Designing a minibinder against a Planctomycetota kinase

The target is a non-specific serine/threonine protein kinase from Planctomycetota.

Target sequence: MTRVYLARPAEAENSPGSYAVKSLKREWWNEPNAIEMQRREAWVGQRVHSPHVAAVLSAGLTAPPYYTVMPRLEGKTAAELLASGAKPALPVALWIARQAAQGLDAIWRTVGMIHGDVKPANLMVGPDGHTTLLDLGFCQSPRDSKSWAERPVVGTLRYLAPERVTSAMTIDIRSDLYSLGVTLYELIAGRPPHDGDTPAALIHQHRSQRPECIRSVAPHTPKPVASLIHRLMAKDPLRRPATPEEVVNELAPLEIECFGLR

Starting binder: MSEKLRRFKKILRSLRDDFSEEEIEEALEIIEKFLSSSSSFSAWSSSSGGGSSYRRNQIREFLDDIDSMSPEQIKKYAKAFLKFAKSR

Every structure and outcome here is a computer prediction, and none has been measured.

1. What do Y54→R and K83→H do to the starting binder? Y54 lies against the target's V92, W95 and V125–G129 stretch, and K83 forms a salt bridge with target E257. The variant ranks worse and cannot be placed reliably. Losing the aromatic ring or the charge pair could be responsible.

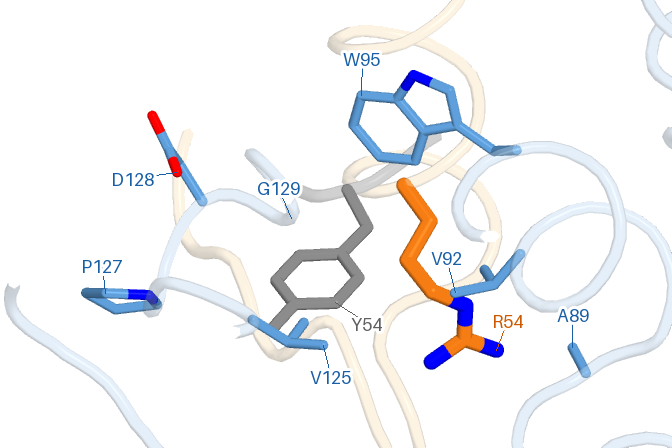
Y54→R near target V92, W95 and P127, with the old side chain gray, the new one orange and the target blue. In every panel, a dashed line is a polar contact in that particular model; a bond that most other predictions lack is treated as absent in the text.

2. How do E61→R and Y77→Q fare? E61 hydrogen-bonds to target W95 and pairs with R98, while Y77 covers target A252, P253 and I256. The calculation disfavors them, leaving the pose uncertain. Arginine may repel R98, and glutamine probably suits the nonpolar patch poorly.

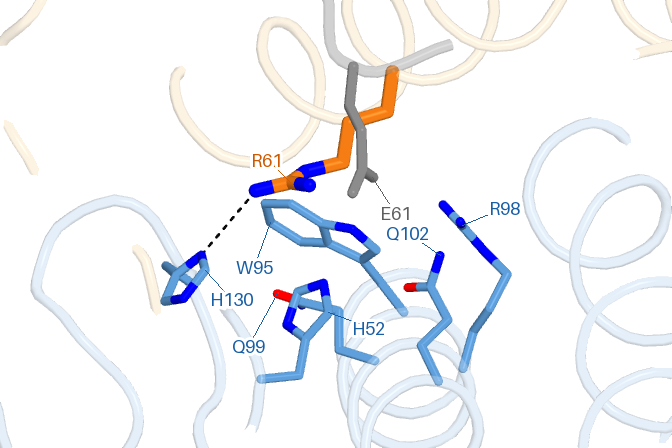
E61→R beside target W95 and R98.

3. What follows from F41→L, R55→G and A80→Y? F41 grazes target F259, R55 hydrogen-bonds to the backbone of target F259 and L261, and A80 sits against target P253, I256 and E257. Binding is predicted to suffer, and no dependable pose emerges. Glycine may loosen its helix, or tyrosine may crowd the target.

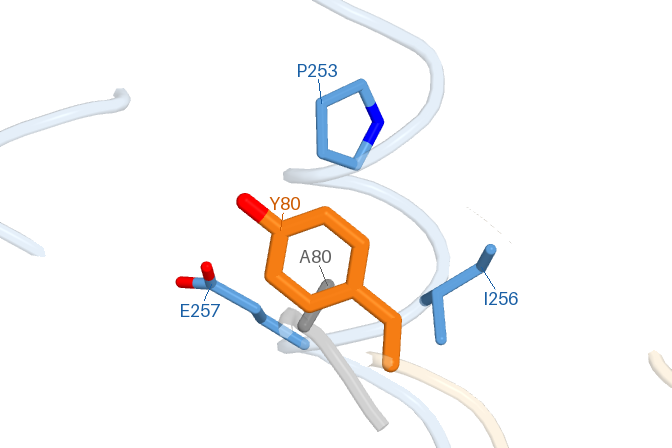
A80→Y with target P253, I256 and E257.

4. Do R16→K and R55→Q matter? R16 has no lasting contact with the target, whereas R55 has its backbone bonds and meets target P91. The ranking hardly moves, so the starting binder stays the running best. Q55 only skims the target, and binder F81 picks up target F259. The arginine's bonds appear dispensable.

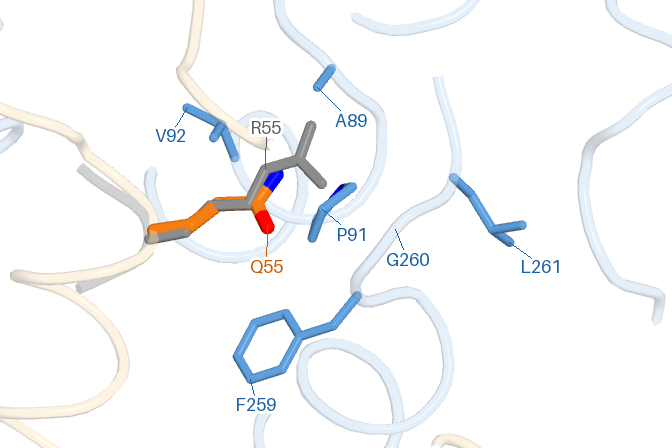
R55→Q near target P91, F259 and L261.

5. What about N57→V with K76→V? Binder N57 touches target W95 and hydrogen-bonds to the D128 backbone, and binder K76 rests on target P253. This step ranks worse, with no trustworthy placement. Valine cannot make that hydrogen bond and is a modest helix former, either of which might contribute.

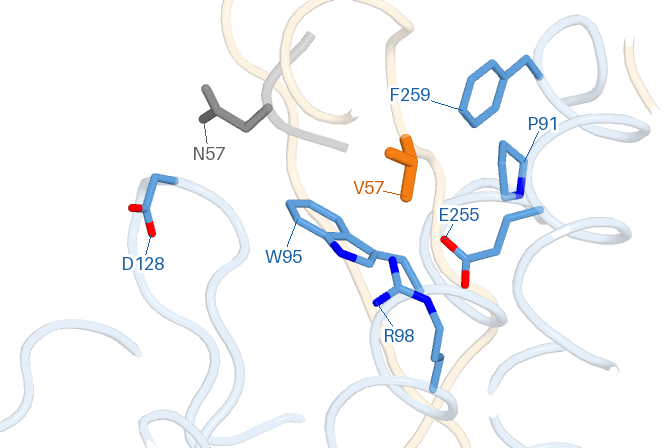
N57→V laid onto the earlier pose, near target W95 and D128.

6. How does R55→E combine with A80→F? R55 reaches the target backbone at F259 and L261, and A80 lies close against the target helix carrying I256. The changes are predicted to impair binding, and the pose is unresolved. A large ring at 80 has now accompanied both this setback and step 3, suggesting limited room, though R55 changed each time.

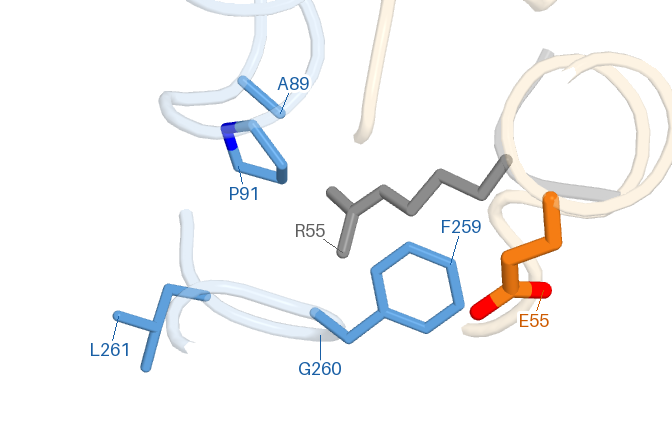
R55→E near target P91, F259 and L261.

7. What happens with Y54→N and F84→N? Y54 hydrogen-bonds to the backbone of target G126 and touches its neighbors, while F84 meets target E257, F259 and G260. The variant ranks about level and is not kept. N54 leaves the interface and R55 loses its backbone bonds, but N84 bonds to the backbone of target I256, E257 and F259, and F41 reaches target D128. These gains may offset the losses.

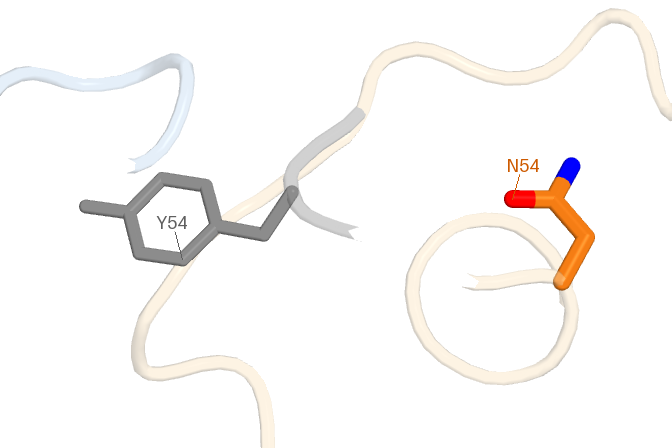
Y54→N, with the old binder laid onto the new pose and no target residue close enough to draw.

8. Where do W44→F and Y77→M lead? W44, in a binder loop, nestles among target L81, L82, A86, K87, P88 and I96, with hydrogen bonds to the target backbone. Y77 covers target A252, P253 and I256. The pair ranks far better and becomes the running best. The pose shifts: F44 keeps most of its neighbors without the hydrogen bonds, M77 covers the same patch, Q73 bonds to the backbone of target N249, and Y54 loses several contacts. Slimmer nonpolar side chains may seat the binder better, though neither change is tested alone.

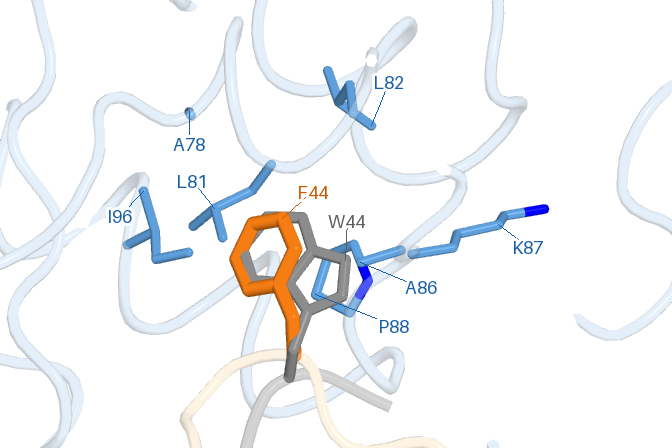
W44→F among target L81, A86, P88 and I96.

9. What comes of adding S48→N and F81→Y? Binder S48 brushes target R262, and binder F81 rests on target I256. The result is disfavored. N48 meets R262 more fully and Y81 still touches I256, so the contacts do not explain the decline.

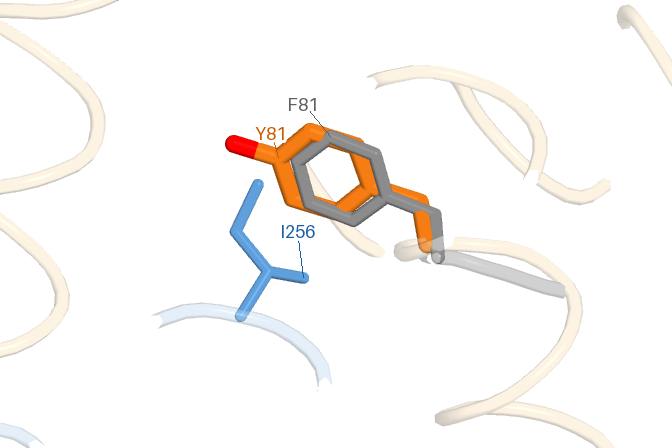
F81→Y beside target I256.

10. How does the binder respond to N57→K and Q58→W? Both sit in its third helix and touch target W95. N57 also bonds to the target's D128 backbone, and Q58 meets target P91, E255 and F259. The changes are predicted to improve binding and join the running best. K57 forms a salt bridge with D128, while W58 spans W95, I256 and F259 and retains a hydrogen bond to E255. The charge pair and broad ring plausibly outweigh contacts lost by binder R55, I59 and E61.

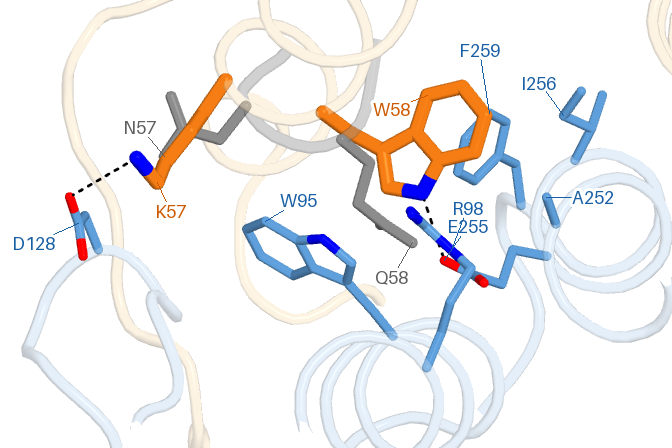
N57→K and Q58→W among target W95, D128, E255, I256 and F259.

11. What is the effect of F41→R, R55→H and Q73→T? F41 now touches target W95 and D128, R55 skims target F259 and G260, and Q73 bonds to the backbone of target N249. The trio ranks worse. H55 settles against F259, but R41 disengages and the shorter T73 scarcely reaches N249. Those losses are the likelier cause.

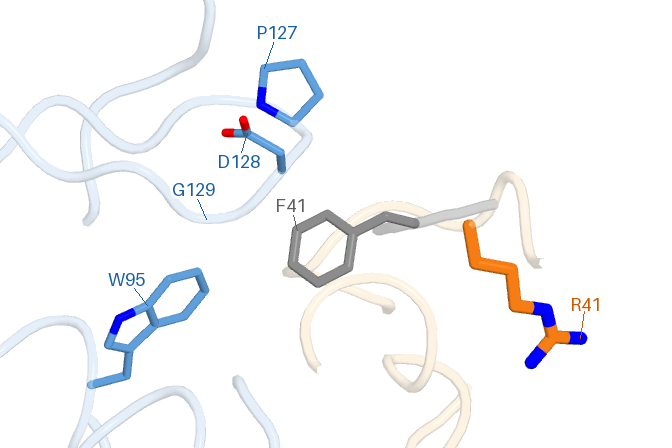
F41→R near target W95, P127 and D128.

12. What do S48→E, G49→I and R55→V bring? S48 contacts target R262, G49 lightly meets target A89 and L261, and R55 is at the fringe of target F259. The calculation favors this set, which enters the running best. I49 rests on A89 and V55 on F259, while E48 makes no persistent contact. Added nonpolar contact probably helps, although the changes cannot be separated.

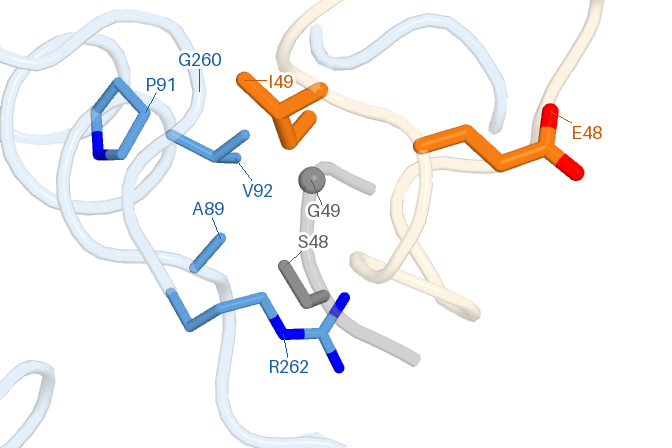
G49→I and S48→E near target A89, P91 and R262.

13. How do K57→Y and W58→V compare? K57 pairs with target D128, and W58 touches target W95, A252, E255, I256 and F259. This step ranks worse. Y57 keeps only W95, and V58 only W95 and F259. Binder E61 regains its salt bridge with target R98, apparently too little to replace the lost charge pair and ring.

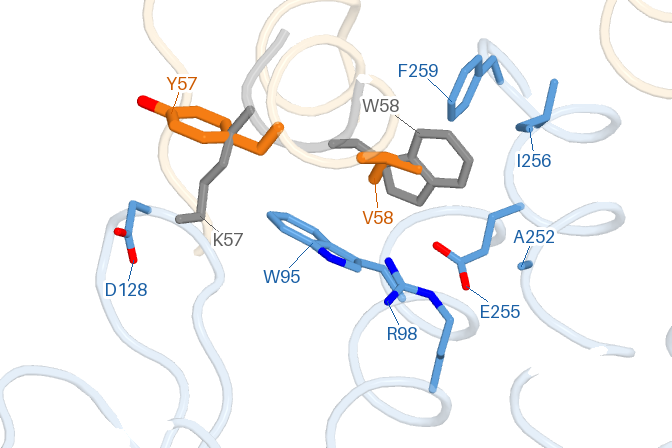
W58→V and K57→Y among target W95, D128, E255 and F259.

14. Do S46→Q and F84→Y make a difference? S46 bonds to the backbone of target K87 and touches P88, and F84 leans on target F259. Predicted binding is essentially unchanged, and neither change is kept. Q46 drifts free and Y84 still meets F259, while F44 gains target V125 and W58 loses target A252. As in step 7, position 84 seems tolerant.

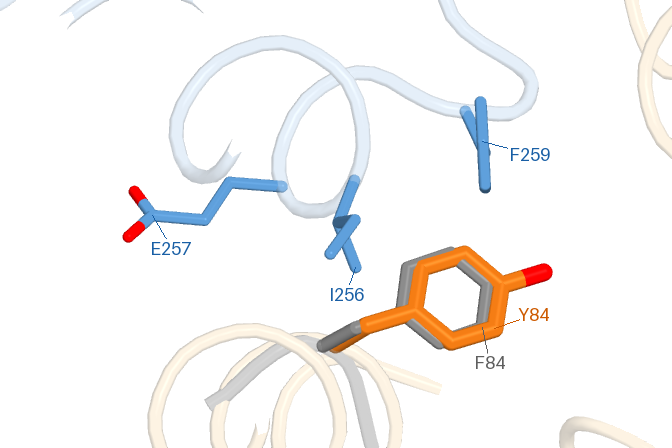
F84→Y near target I256, E257 and F259.

15. What results from F41→H, K57→T and E61→R? F41 and E61 lightly touch target P127 and W95 respectively, and K57 pairs with target D128. The variant ranks far worse and has no credible pose. Threonine cannot form the salt bridge, and arginine may again repel target R98, so both are suspects.

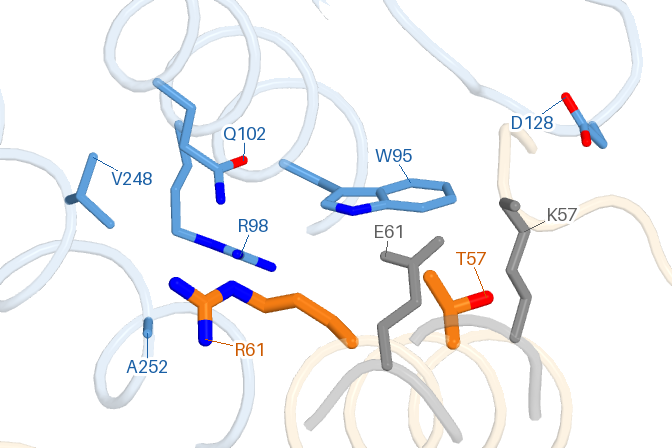
K57→T and E61→R laid onto the earlier pose, near target W95, R98 and D128.

The best design comes from step 12 and carries W44→F, S48→E, G49→I, R55→V, N57→K, Q58→W and Y77→M. It ranks far better than the start, and its interface is predicted with confidence.

Final binder: MSEKLRRFKKILRSLRDDFSEEEIEEALEIIEKFLSSSSSFSAFSSSEIGGSSYVRKWIREFLDDIDSMSPEQIKKMAKAFLKFAKSR

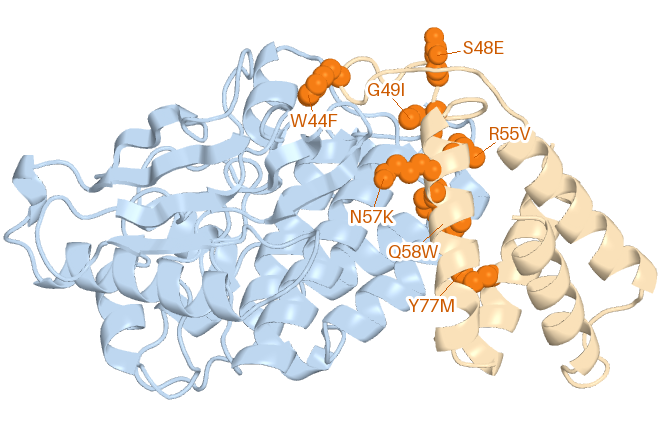
The final complex, with the target pale blue, the binder pale orange and the changed side chains as orange spheres.

The predictions favor a largely nonpolar interface with a few polar anchors, though changes always came in groups. At its center, they favor tryptophan at binder 58, bridging target W95 and the A252–F259 surface, beside lysine at 57, paired with target D128. Binder M77, a small A80 and F81 cover the patch around target I256, while F34, V55 and F84 surround target F259. In the binder's loop, phenylalanine suits 44, ending up against target G75, K76, L81 and P127, and isoleucine at 49 covers target A89. Binder Q73 and K83 supply polar links to target N249 and E257.

The calculations argue against bulky rings at binder 80, arginine at 61 near target R98, and giving up the K57 and W58 pair. Positions 55 and 84 appear to allow more variety.